User: What surface does this minibinder cover on its target, sperm-specific class P protein 19 from Rhabditida?

Target sequence: MSLTADPPACTVPAAGVSSTHKLVNGGAEKIVFKIKSSNNNEYRIAPVFGFVDPSGSKDVVITRTAGAPKEDKLVVHFASAPADATDAQAAFVAVAPAGTVTIPMSATA

Starting binder sequence: SIREEMLEIQEERAERQGIEPYLVRRFRRLIERSLRNPTRRNARRLHRFFSNLLGGNERNDRRFRRLLREAFGDWEQ

Computed backbone of the complex, before any changes:
Amino acid sequence: MSLTADPPACTVPAAGVSSTHKLVNGGAEKIVFKIKSSNNNEYRIAPVFGFVDPSGSKDVVITRTAGAPKEDKLVVHFASAPADATDAQAAFVAVAPAGTVTIPMSATA
Amino acid sequence: SIREEMLEIQEERAERQGIEPYLVRRFRRLIERSLRNPTRRNARRLHRFFSNLLGGNERNDRRFRRLLREAFGDWEQ
Repeated sequence: MSLTADPPACTVPAAGVSSTHKLVNGGAEKIVFKIKSSNNNEYRIAPVFGFVDPSGSKDVVITRTAGAPKEDKLVVHFASAPADATDAQAAFVAVAPAGTVTIPMSATA
Repeated sequence: SIREEMLEIQEERAERQGIEPYLVRRFRRLIERSLRNPTRRNARRLHRFFSNLLGGNERNDRRFRRLLREAFGDWEQ
């Protein structure tokens, strides 16, 4: 079971912009995920919970607001989910986390 | 009280993360049930639910773990 991010890193102006990243599920099992950010003041993430179908992808939008430049990260926690799961929050609560993928976030002055 | 502090953390985190109200209610019931029967199994269950659904803020995560220790003792061993 694997999950990757494309692009694998987020570089945006410190003044703010949105960046879109695909979470790519290269495996045969449905993935449920939760995204955690080291900086919730300047970055907003949508969606925070979601699914990625087998051999599929899910777009995640990272939106930065203006703030001092510093290095941050998103950590996407993920696990296998039942194929028939439809509620990502409930599904994530029910699983033991299996892995993470980290997206570094850099802001340019 | 420990119950009230746990519920305070839950409400703050649920609002910030957009947690569905039925899951907020389910977690509230789990808090109340676990505090009525303070076993290590219930502490681990409560910690897992909190960590998966509401975790991700370092201050709140530490505060919730302290409340678990206060209510359930040395539940992690």

Advisor: The 77-residue binder covers a short target helix bearing Q89, A90, F92 and V93, the flanking loop residues D87 and V95, and the strand residues K34 and F49. All structures and outcomes here are computed predictions, untested by experiment.

User: What does N52->R do in the binder's third helix?

Advisor: It is predicted to improve binding. Asparagine rests against target F92 and hydrogen bonds to the backbone of F92, V93 and V95. Arginine gives up the bond to F92 but extends the packing to V93 and P97, while its own backbone still bonds to target K34. Its long chain probably covers more nonpolar surface while still offering hydrogen bond donors. This variant becomes the running best.

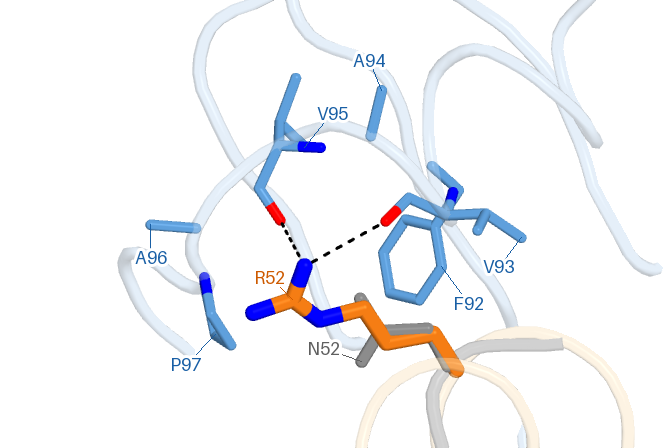
Binder edit N52->R, with the old side chain gray, the new one orange and target residues F92 through P97 blue. Throughout, dashed lines are the polar contacts of just the one model drawn; the text goes by what most predictions agree on, which may be fewer bonds.

User: What about its neighbor, L53->F?

Advisor: Binding is predicted to be greatly impaired. Leucine touches target V93 and makes a backbone hydrogen bond to K34. With phenylalanine the binder has no reliable placement, perhaps because the rigid ring does not fit the same space.

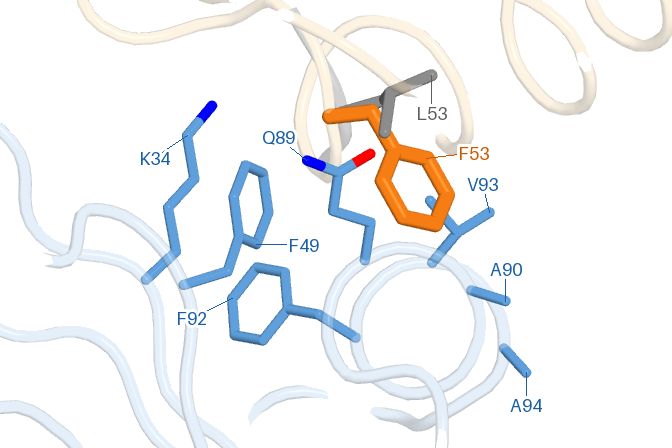
L53->F laid onto the earlier design's pose, near target K34, F49, Q89 and V93.

User: And L23->W, in the second helix?

Advisor: This edit is predicted to impair binding severely. Leucine lies against Q89 and A90 of the target helix, whereas the tryptophan variant yields no trustworthy complex. The indole may be too bulky to sit there.

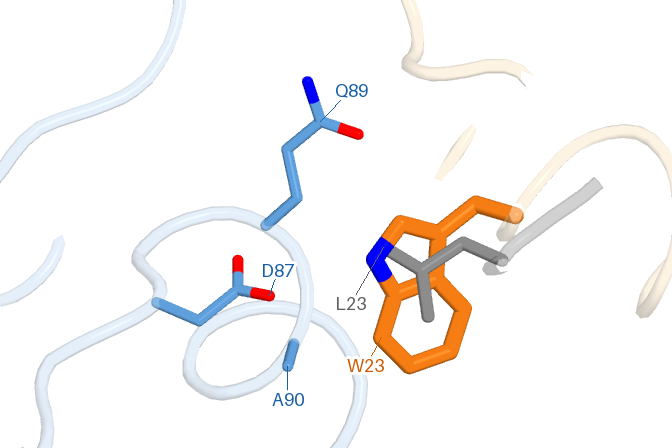
L23->W beside target D87, Q89 and A90.

User: How does G55->A fare, in the loop after the third helix?

Advisor: It is predicted to impair binding. Alanine keeps glycine's backbone hydrogen bond to target K34, and binder L53 gains contact with target F49 and Q89, but binder Q17 loses its bond to K34. The added methyl group may shift the interface unfavorably despite the extra packing. Glycine stays.

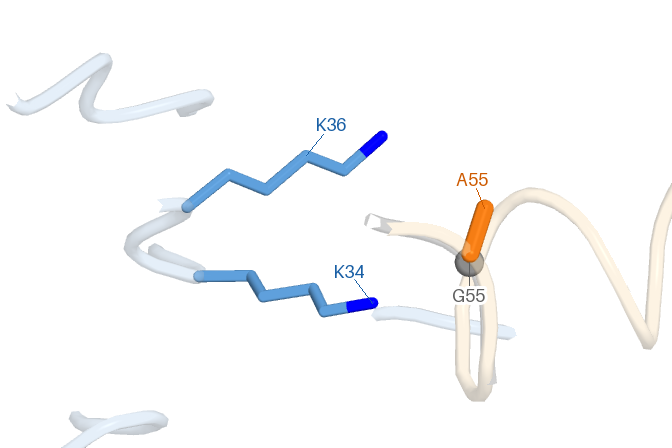
G55->A beside target K34 and K36.

User: What happens with Q17->D, in the first helix?

Advisor: Predicted binding is about the same. The hydrogen bond from glutamine to target K34 disappears, and aspartate touches V48 instead. Binder R16 settles against target N40 and R44, while binder L23 leaves target A90. These gains and losses may cancel, and the running best keeps Q17.

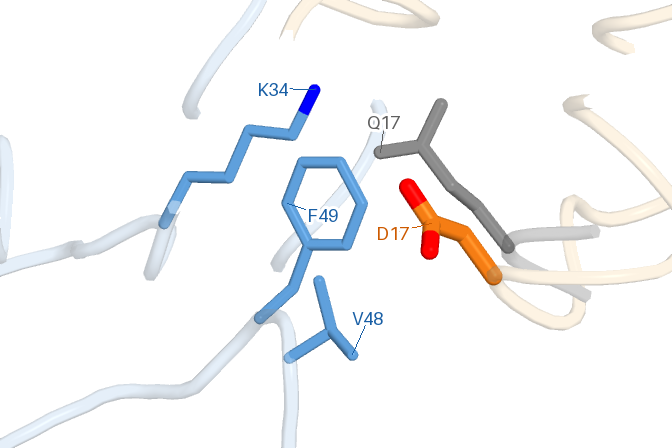
Q17->D with target K34, V48 and F49.

User: Back in the loop, what does G55->W do?

Advisor: It is expected to impair binding sharply. Glycine's backbone bonds to target K34, but with tryptophan no dependable bound arrangement emerges. Together with the alanine result, this suggests that the loop needs glycine's small size or its unusual backbone freedom.

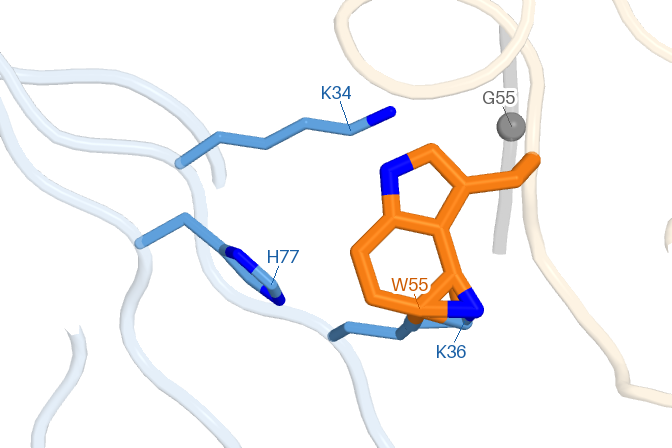
G55->W near target K34, K36 and H77.

User: How about R52->I?

Advisor: The prediction is greatly impaired binding. Arginine lies along target F92, V93 and P97 and bonds to the backbone there, while the isoleucine variant cannot be placed with confidence. A short, branched hydrocarbon lacks the side-chain donors of both arginine and asparagine, which may be why.

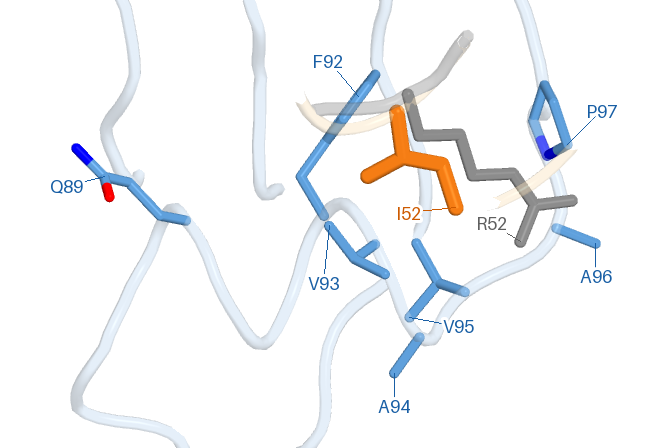
R52->I laid onto the earlier design's pose, with target Q89 and F92 through P97.

User: What comes of the loop edit N57->D?

Advisor: Binding is predicted to improve. Asparagine has no consistent partner on the target, whereas aspartate hydrogen bonds to target N40, as does the backbone of binder G56. Binder L23 loses its contact with target A90. A carboxylate is a good acceptor for an amide and plausibly anchors this loop. D57 joins R52 in the running best.

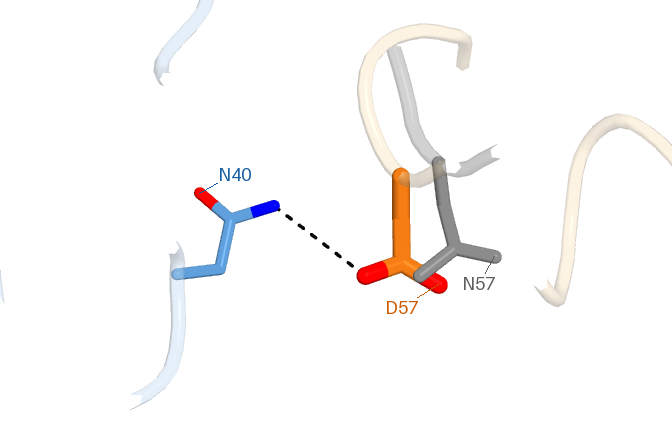
N57->D beside target N40.

User: What does L53->V do in the third helix?

Advisor: It is predicted to impair binding heavily. Leucine's contacts with target V93 and K34 give way to an uncertain placement. Valine is shorter and less suited to helices. Since the larger phenylalanine also fares badly, leucine's shape seems to matter more than hydrophobicity alone.

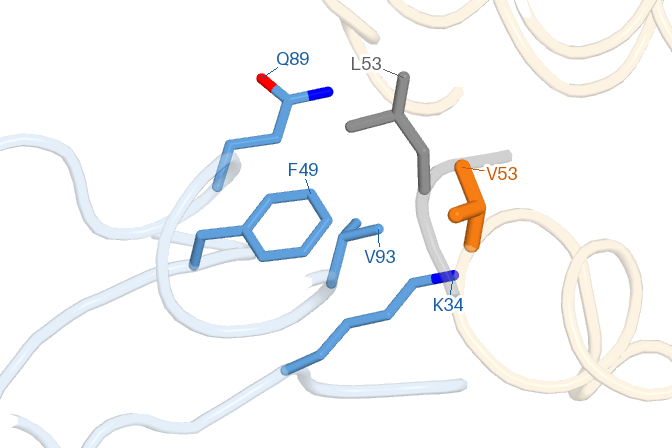
L53->V with target K34, F49, Q89 and V93.

User: And I19->R, in the loop between the first two helices?

Advisor: Modelled binding is severely impaired. Isoleucine sits against the ring of target F49, and the arginine variant finds no convincing position on the target. Bringing a charge into this nonpolar contact is probably costly.

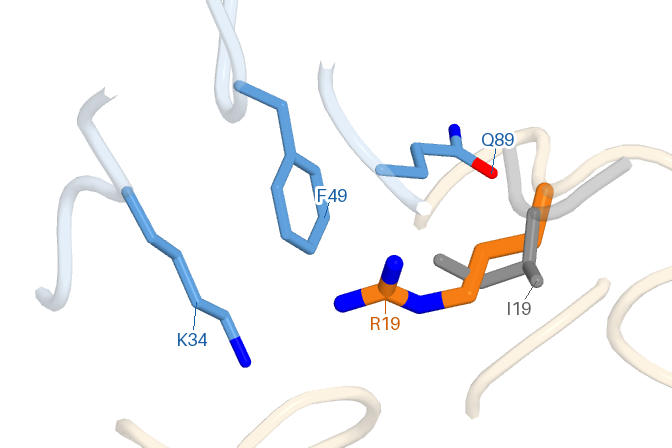
I19->R laid onto the earlier design's pose, near target K34, F49 and Q89.

User: What about I31->L, in the second helix?

Advisor: This edit is predicted to improve binding. Neither residue makes lasting contact with the target, although binder L23 regains its packing against target A90. The contacts offer no direct explanation, but leucine may settle the helix or the binder's internal packing. L31 is carried forward with R52 and D57.

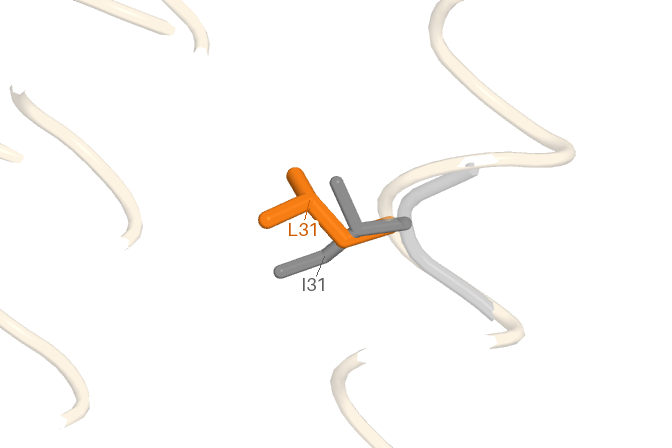
I31->L, with no target residue close enough to be drawn.

User: How does R52->G turn out?

Advisor: Binding is expected to be greatly impaired. In the running best, arginine bonds to the backbone of target F92 and V95 and lies against F92, V93 and P97. Glycine leaves the complex uncertain, plausibly because it removes all those side-chain contacts and loosens the helix.

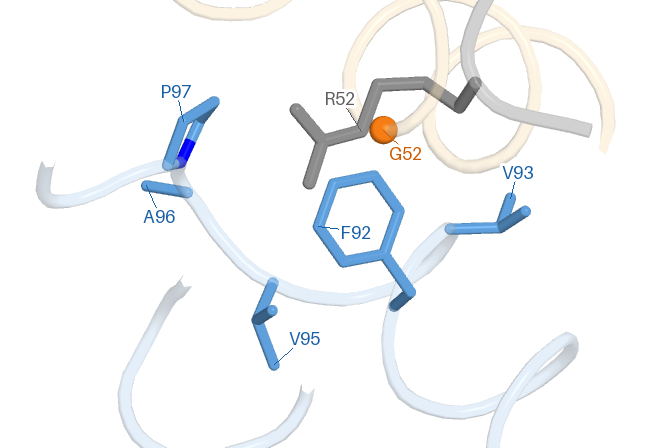
R52->G with target F92, V93, V95, A96 and P97.

User: What is the effect of E20->T, in the first loop?

Advisor: It is predicted to impair binding strongly. Glutamate makes a backbone hydrogen bond to target Q89 and sits near the similarly charged D87. Threonine would remove that repulsion, yet the variant has no reliable placement. The contacts do not explain this, though branching close to the backbone might distort the loop.

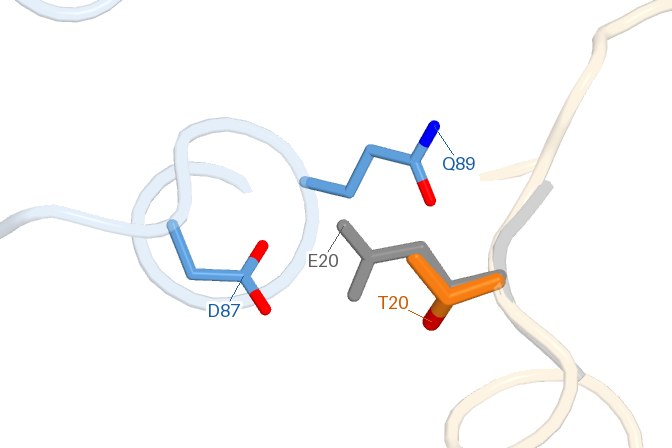
E20->T laid onto the earlier design's pose, beside target D87 and Q89.

User: And next to it, I19->S?

Advisor: Here the prediction is severely impaired binding, without a credible bound arrangement. Small, polar serine is unlikely to replace isoleucine against target F49. Alongside the arginine result, this points to a need for nonpolar bulk.

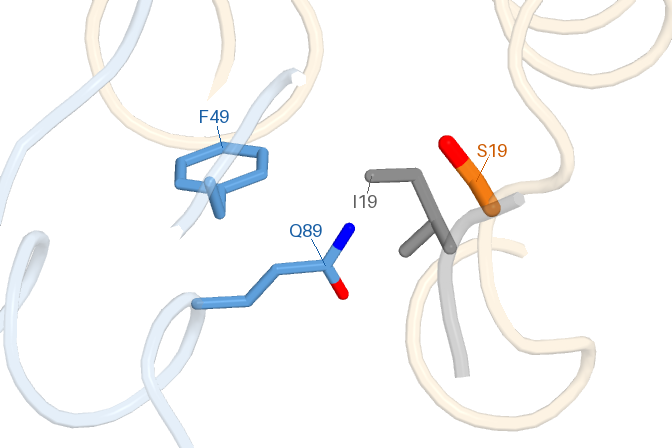
I19->S near target F49 and Q89.

User: What does R52->W give?

Advisor: It is predicted to impair binding greatly. Arginine's grip on the end of the target helix is replaced by no well-defined interface. Tryptophan has ample surface, so size alone seems insufficient. Its rigid ring probably cannot reach the target backbone with hydrogen bonds as arginine and asparagine do.

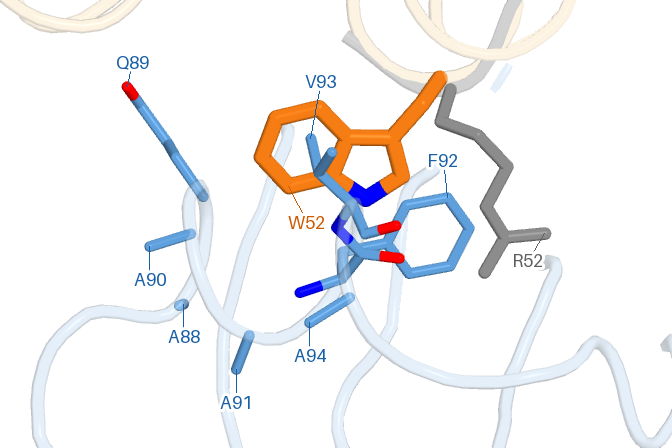
R52->W laid onto the earlier design's pose, with target A88 through A94.

User: How does E20->H compare with the running best?

Advisor: Predicted binding is essentially unchanged. Histidine keeps the backbone bond to target Q89, adds packing against it, and replaces the charge repulsion at D87 with a hydrogen bond. These attractive contacts bring no clear gain, so loop shape may matter more here. E20 is retained.

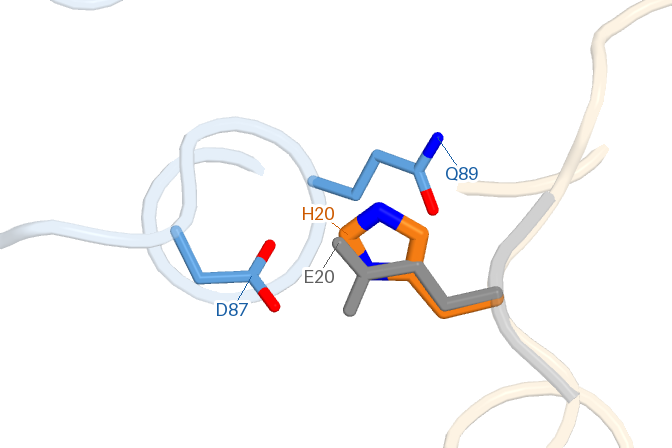
E20->H beside target D87 and Q89.

User: What about the binder's own F49->I, in the third helix?

Advisor: Binding is predicted to be heavily impaired. The binder's phenylalanine meets target V93, while the isoleucine variant cannot be positioned reliably. A smaller, branched side chain may fail to cover V93 or to support the surrounding binder residues.

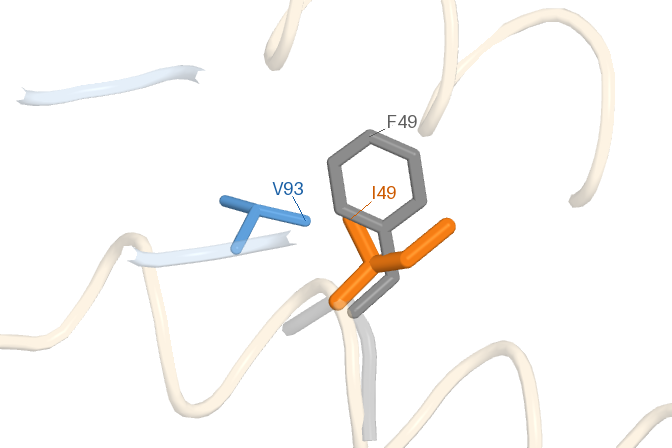
Binder F49->I laid onto the earlier design's pose, beside target V93.

User: And Q17->M, in the first helix?

Advisor: This is predicted to impair binding sharply. In the running best, glutamine bonds to target K34 and touches V48, but methionine gives no dependable complex. Losing the K34 bond is unlikely to be the whole reason, because aspartate also loses it with little effect. The position may need a polar side chain.

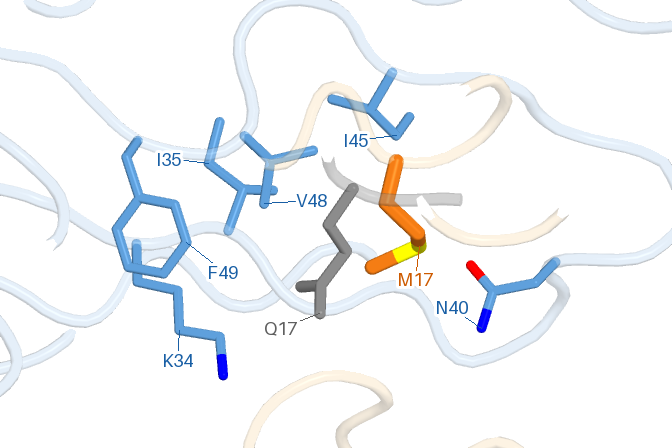
Q17->M with target K34, N40, V48 and F49.

User: Which design is best overall?

Advisor: It is the one carrying N52->R, N57->D and I31->L. Together these edits are predicted to improve binding greatly over the start, with a confidently modelled interface.

Final sequence: SIREEMLEIQEERAERQGIEPYLVRRFRRLLERSLRNPTRRNARRLHRFFSRLLGGDERNDRRFRRLLREAFGDWEQ

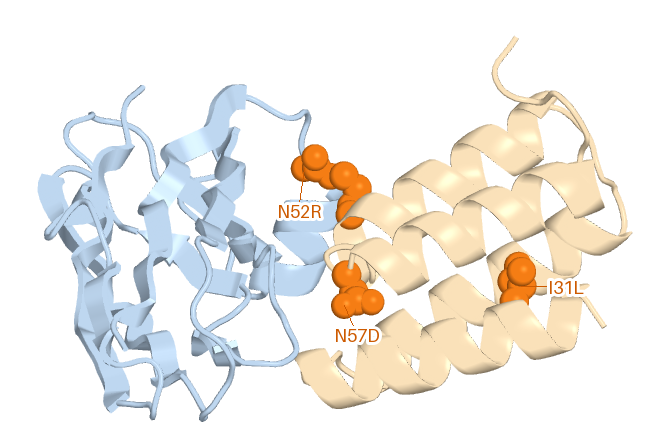
The whole final complex, with the target pale blue, the binder pale orange and the side chains that differ from the start as orange spheres.

User: What does this target want from a binder?

Advisor: The predictions favor closely fitted nonpolar side chains: binder I19 against target F49, binder L23 against target Q89 and A90, and binder F49 and L53 against target V93. At binder position 52 they favor arginine, which combines packing with hydrogen bonds to the backbone at the end of the target helix.

Around that center, they favor aspartate at binder position 57 to meet target N40, glycine at 55 beside target K34, and a polar residue such as glutamine or aspartate at 17. Glutamate and histidine both suit position 20, and leucine is preferred at 31, away from the interface.

In the binder, the predictions argue against arginine or serine at 19, tryptophan at 23, any tested side chain at 55, and reshaping the nonpolar residues at 49 and 53. They also disfavor methionine at 17, threonine at 20, and glycine or largely nonpolar replacements at 52.